# Mutating a minibinder against archaeal ribosomal protein uL30

The target is the large ribosomal subunit protein uL30 from Archaea.

Target sequence: MEKKCLLAIRIRGGVNASHRQEDTLRMLRVDRNNTATLLDDRPEYRGMLQHAKDYITWGEPTLETISLLLEKRGKKVGNHPIEVESLNDLGYDSYDSLAKAILEGEVEFNKLEGVKPFFRLHPPRKGFKRTVKRPYRDRGELGYRGEAINELAKRMA

Starting minibinder: QIFSEKEYKENQEMIKRMLKEAKDEGDLEELFYGYLNLQVLDPEKFKAPPGLSEEEFFEYGVKKALEFYEENQ

Here is the predicted structure of the unmutated complex.
Amino acid sequence: MEKKCLLAIRIRGGVNASHRQEDTLRMLRVDRNNTATLLDDRPEYRGMLQHAKDYITWGEPTLETISLLLEKRGKKVGNHPIEVESLNDLGYDSYDSLAKAILEGEVEFNKLEGVKPFFRLHPPRKGFKRTVKRPYRDRGELGYRGEAINELAKRMA
Amino acid sequence: QIFSEKEYKENQEMIKRMLKEAKDEGDLEELFYGYLNLQVLDPEKFKAPPGLSEEEFFEYGVKKALEFYEENQ
């Protein structure tokens, strides 16, 4: 069995976002600009991403990307970093082992007990290469970007 | 279930408002997105039958969203 994992990053703030799109973004746990989350690749999540596509970009993360985010930006409830003791309490001996479980769909990031189901990121180093007002596949940064999500996540971690 | 009990209730109310607005406007696409939100809120309750075409899934989702709204007034 293979489950795909998606990394979604909100890259546009929006005073003009419809309240319905903002509601979808809130349910995805990306209620602020430069916020990311990890989702199981299920039809309902893909639909929600498509609904909010004017504000968010997504793609398939690598093990290295998930591990980096967990270590650099992962937070427990109470806003403390995820430390090795926290990983052990969840049943994992390293960031890589938890990241592998998330990548393979053995555990859902947004169901981890005591862990915030999002990452607060920095704006990307050197800014965006293209506009944040067009789709990635059409000279912009929005929407599905496949494996290119990993390069962006690295610049925002 | 990815939401705390409080978050579940808050998201349920949010979806109800979204569905009311979509229903009042006759906006079928928004009703369908509301259904997708319901699937995320409570996956077991709102699981769709397998094997639906895209059009069938859309129609199913709109129907389930309206049923949810009417049952949870």

Every structure described here, and every gain, loss or tie in binding, is computed rather than measured.

## Y33F

I'd call Y33F a predicted winner for binding the target. On the binder's second helix, Tyr33 rests against target His51; Phe33 keeps that contact and also reaches target Met48. Dropping the hydroxyl probably suits this partly nonpolar surface. Elsewhere, binder Asn11 replaces Ile15 against target Met27, and binder Glu30 lets go of target Arg20 and His51. This candidate becomes the running best.

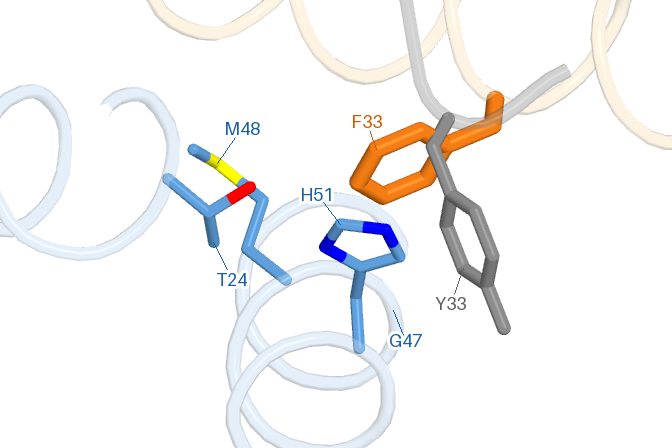
Y33F, with the old side chain in gray, the new one in orange, and target Thr24, Gly47, Met48 and His51 in blue. Only one of the repeated predictions is pictured each time, with dashes for its possible hydrogen bonds; a bond that most other predictions lack is treated as absent in the text.

## I2L

The I2L variant, modelled in complex with the target, is seemingly a much weaker binder. Ile2, in the binder's N-terminal loop, makes a backbone hydrogen bond to target Arg29 and lies against target Asn110 and Lys111. With leucine, the binder cannot be placed reliably. The contacts don't explain why moving a methyl branch costs so much, and Ile2 stays.

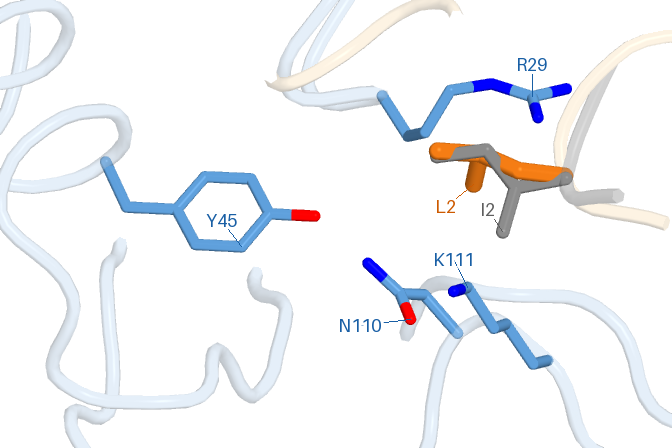
I2L beside target Arg29, Tyr45, Asn110 and Lys111.

## F33I

With F33I in place, predicted binding is weaker than for the running best. Binder Phe33 lies against target Met48 and His51, whereas the isoleucine candidate has no trustworthy docking arrangement. I suspect a shorter, beta-branched side chain cannot cover the same surface as a flat ring, despite being hydrophobic.

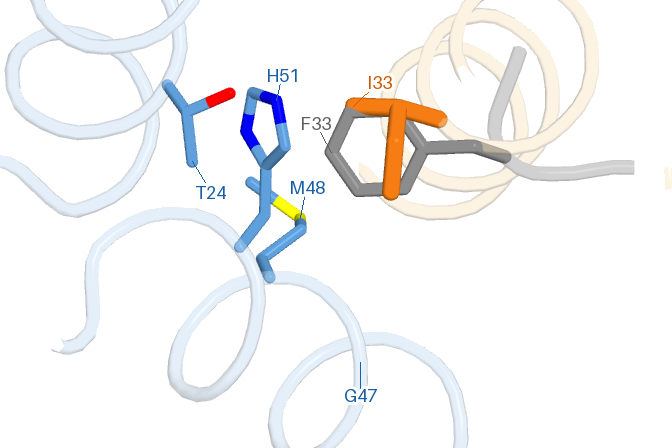
F33I with target Thr24, Gly47, Met48 and His51.

## V40F

The V40F variant is expected to bind far less avidly than the running best. Val40, on the binder's second helix, nestles among target Met27, Glu44, Tyr45 and Met48. Phenylalanine leaves the binding mode uncertain, most likely because a site that fits valine has no room for a ring.

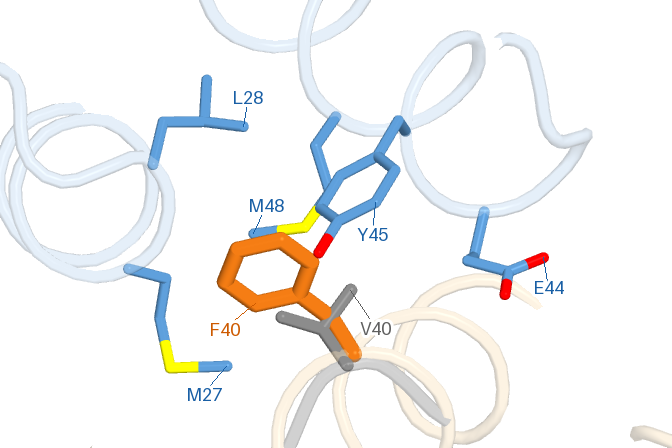
V40F laid onto the earlier design's pose, with target Met27, Leu28, Glu44, Tyr45 and Met48.

## E21K

I'd call E21K neutral for predicted binding. Glu21, on the binder's first helix, forms a salt bridge with target Arg20, while Lys21 finds no lasting partner. Since even a charge reversal is tolerated, that bridge seems to contribute little in this design. The running best is unchanged.

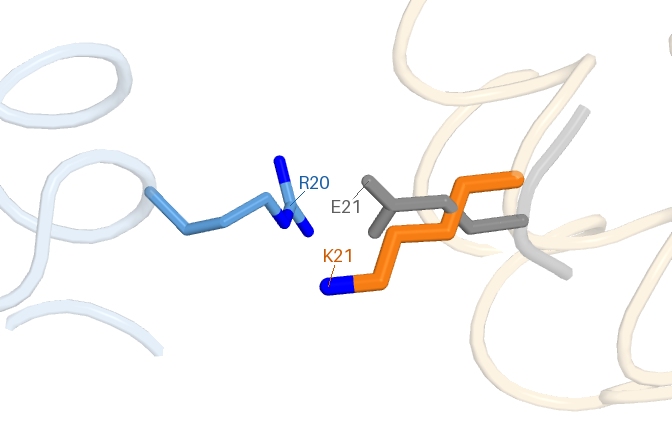
E21K shown with target Arg20.

## F33S

Modelled with the target, the F33S variant looks like a far weaker binder. Serine removes the ring that meets target Met48 and His51, and no dependable complex emerges. The penalty exceeds that for isoleucine, which suggests that nonpolar bulk matters here as well as shape.

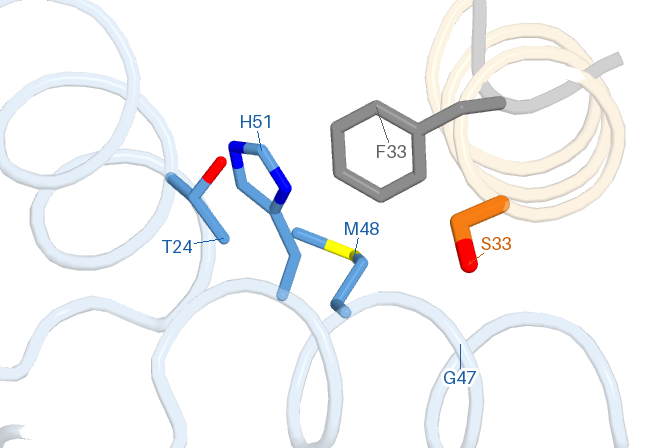
F33S near target Thr24, Gly47, Met48 and His51.

## M14Y

With M14Y in place, computed binding is much weaker than for the running best. Met14 extends from the binder's first helix to target Asp23 and Met27; with tyrosine, the binder's position is poorly defined. A flexible methionine may fit a gap that a rigid, wider ring cannot.

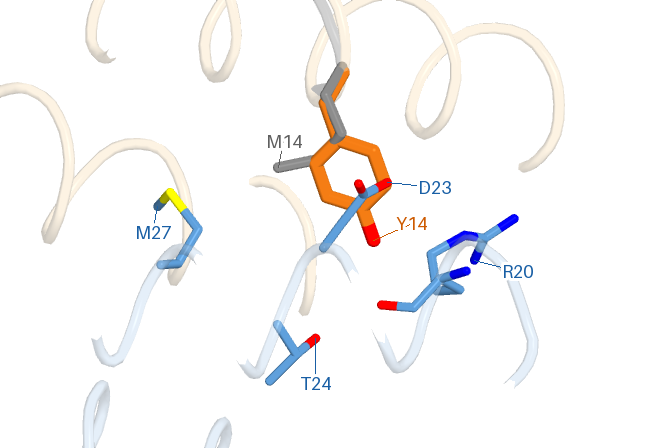
M14Y overlaid on the earlier design's pose, with target Arg20, Asp23, Thr24 and Met27.

## E21D

The E21D variant is predicted to bind about as well as the running best. Aspartate keeps the negative charge but is a methylene shorter, and the salt bridge to target Arg20 disappears with nothing steady in its place. As with lysine, the bridge appears dispensable in this setting. The binder keeps Glu21.

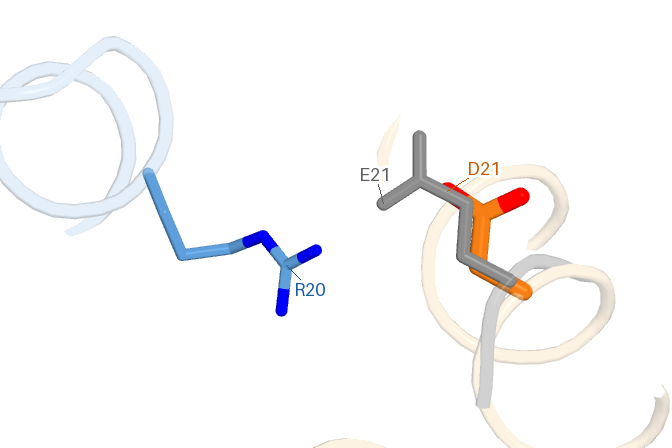
E21D shown with target Arg20.

## N37L

I'd call N37L a big winner for predicted binding. Asn37, on the binder's second helix, only grazes target Met27 and Met48, whereas Leu37 settles against both. Leucine is similar in shape but nonpolar, so it plausibly buries the methionines without the cost of stripping water from an amide. The running best now carries Y33F/N37L.

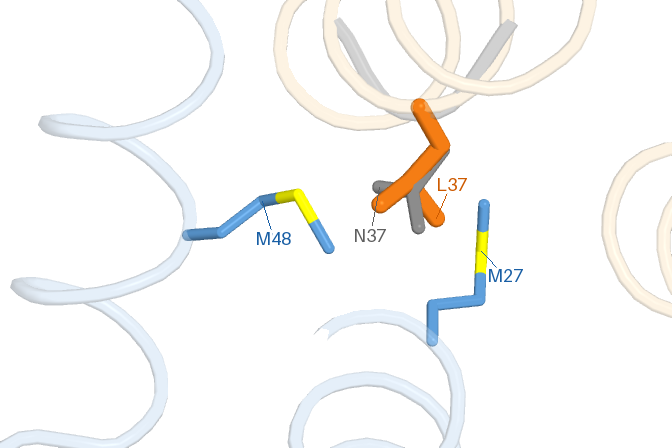
N37L alongside target Met27 and Met48.

## E7Y

The modelled E7Y variant is seemingly a much weaker binder. Glu7, on the binder's first helix, forms a salt bridge with target Arg29. Tyr7 instead leans on target Met27 and Arg29 and hydrogen-bonds to the Met27 backbone, while binder Leu41 also reaches that methionine.

However, binder Ile2 loses its backbone hydrogen bond to target Arg29, and binder Phe3 comes away from target Met27 and Arg29. The new contacts apparently cannot pay for a lost charge pair and a disturbed loop.

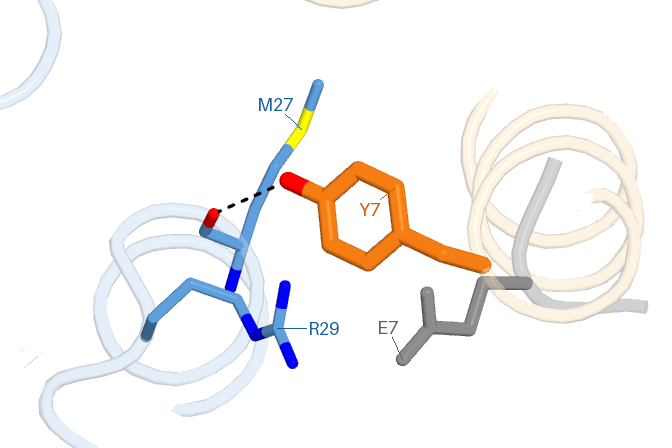
E7Y with target Met27 and Arg29.

## F3D

With F3D in place, predicted binding falls far below that of the running best. Phe3, in the binder's loop, covers target Met27 and Arg29. Asp3 holds neither, although its charge could in principle complement the arginine. Binder Ile2 also loses target Arg29, Asn110 and Lys111, so I infer that the ring helps seat the loop.

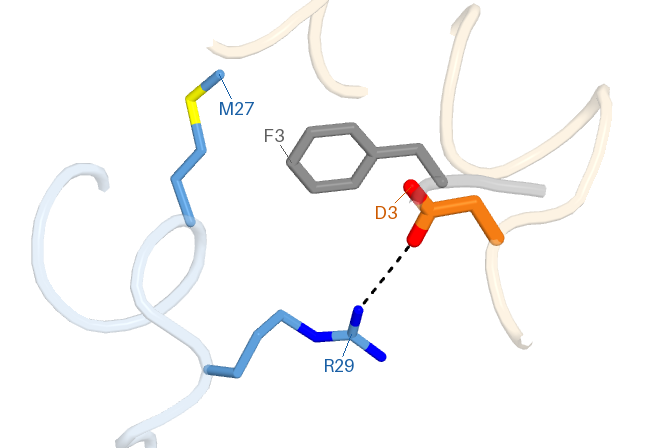
F3D with target Met27 and Arg29.

## F33M

The F33M variant is expected to bind less avidly than the running best. Binder Phe33 now touches target Thr24, Met48 and His51, and methionine trades the Thr24 contact for target Gly47. Binder Glu25 gains a salt bridge to target Arg20, and binder Glu30 a hydrogen bond to target His51. Those additions seem insufficient to replace a rigid aromatic face, and Phe33 stays.

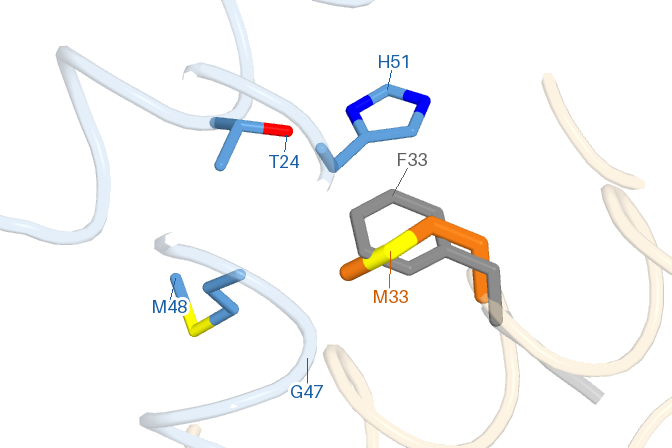
F33M beside target Thr24, Gly47, Met48 and His51.

## I2Q

I'd call I2Q a winner for computed binding. Binder Gln2 preserves the backbone hydrogen bond to target Arg29 and the contacts with target Asn110 and Lys111, and adds a hydrogen bond to target Tyr45. Binder Leu41 also comes against target Met27, so the gain need not come from the amide alone. The running best becomes I2Q/Y33F/N37L.

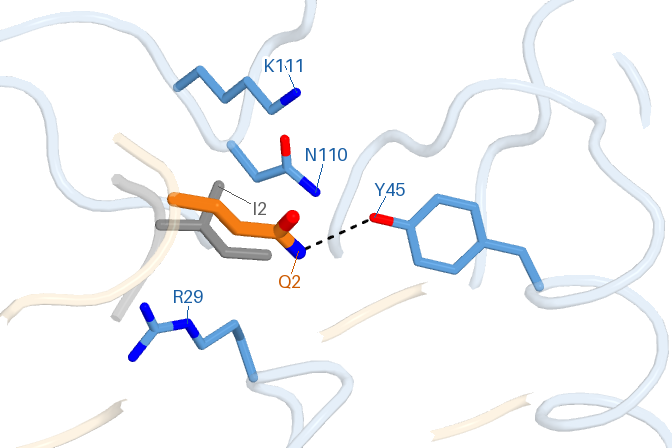
I2Q among target Arg29, Tyr45, Asn110 and Lys111.

## M18W

The M18W variant, modelled in the complex, is seemingly a stronger binder. On the binder's first helix, Met18 touches only target Arg20, while Trp18 spans target Arg20, Asp23 and His51. A broad indole probably suits these flat polar and charged groups.

Around it, binder Glu21 meets target His19, binder Glu30 hydrogen-bonds to target His51, and binder Phe33 exchanges target Thr24 for Gly47. The mutation joins the running best.

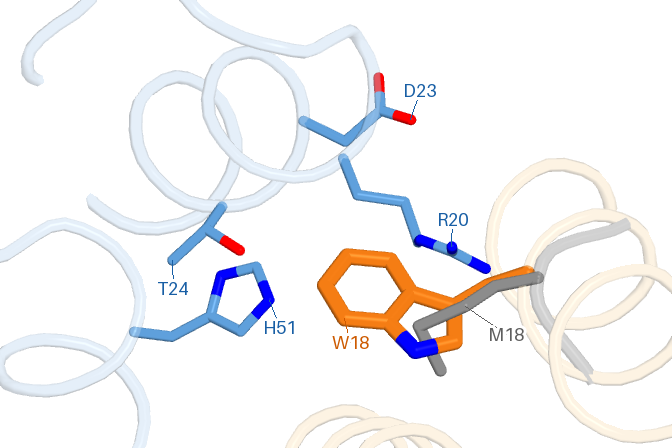
M18W with target Arg20, Asp23, Thr24 and His51.

## Q2I

With Q2I in place, predicted binding is about the same as for the running best. Restoring isoleucine removes the hydrogen bond to target Tyr45 but retains target Arg29, Asn110 and Lys111 as partners. Glutamine's earlier advantage is not evident once the binder has Trp18, and the contacts don't say why. Gln2 is retained.

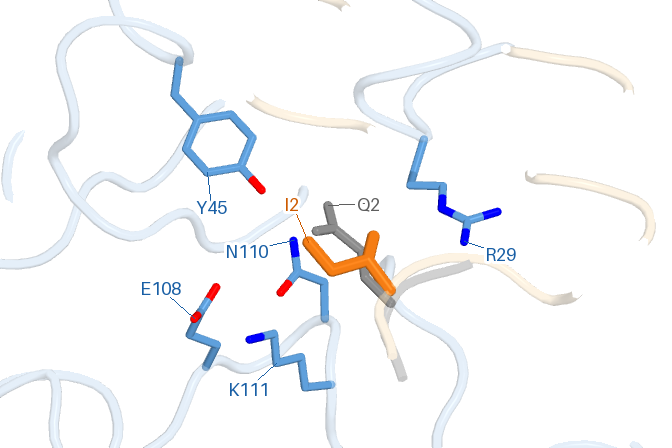
Q2I with target Arg29, Tyr45, Glu108, Asn110 and Lys111.

## E21Y

The E21Y variant is predicted to bind far less avidly than the running best. Binder Glu21 now touches and hydrogen-bonds to target His19, besides pairing with target Arg20; Tyr21 merely brushes the arginine. Binder Trp18 also loses target Asp23, binder Glu25 its salt bridge to target Arg20, and binder Glu30 its packing against that arginine.

Lysine and aspartate were tolerated in an earlier design, so either the bulky ring disrupts its neighbours or Glu21 has since become more important. These candidates cannot separate the two explanations.

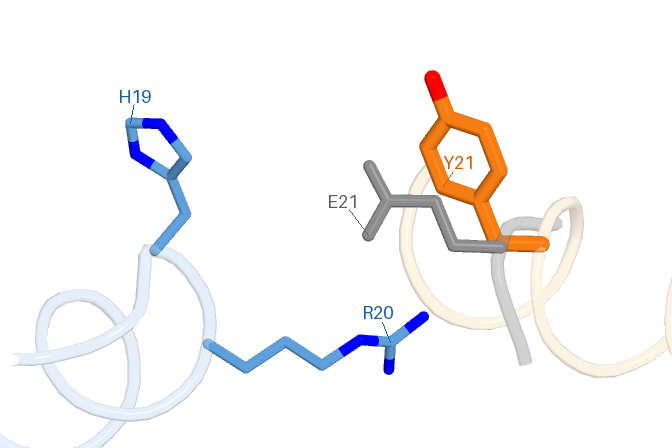
E21Y near target His19 and Arg20.

## The best design: I2Q/M18W/Y33F/N37L

The best design overall is predicted to bind far better than the starting minibinder, and its interface is modelled with confidence.

Final sequence: QQFSEKEYKENQEMIKRWLKEAKDEGDLEELFFGYLLLQVLDPEKFKAPPGLSEEEFFEYGVKKALEFYEENQ

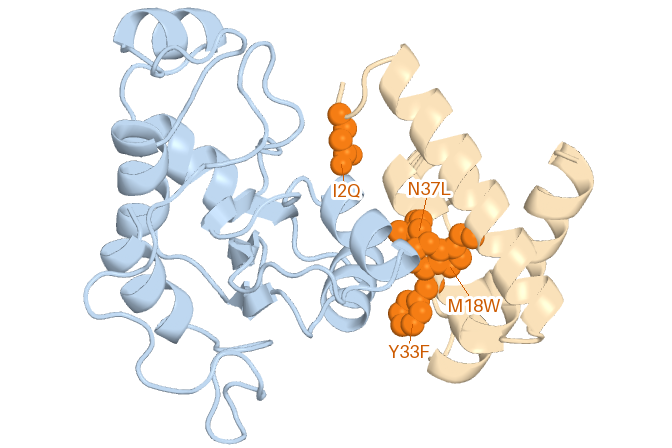
The whole final complex, with the target in pale blue, the binder in pale orange, and the I2Q/M18W/Y33F/N37L side chains as orange spheres.

## What this target wants from a binder

The predictions favor closely fitted nonpolar side chains on the binder's second helix, facing target Met27, Met48 and their neighbours. That means leucine at 37, which gives the largest gain, and compact valine at 40. At 33, beside target His51, phenylalanine outperforms tyrosine, isoleucine, methionine and especially serine.

On the binder's first helix, they favor flexible Met14 and broad Trp18. Acidic residues complement the target's arginines: binder Glu7 pairs with Arg29, and binder Glu21, Glu25 and Glu30 with Arg20, though not every bridge appears essential. In the binder's loop, Phe3 seems to be the anchor, while position 2 accepts glutamine or isoleucine but fares badly with leucine.

The models argue against aromatic rings at binder positions 7, 14, 21 and 40, and against small polar replacements at 3 and 33. Added bulk appears to help only where there is room for it and the surrounding interface largely holds together.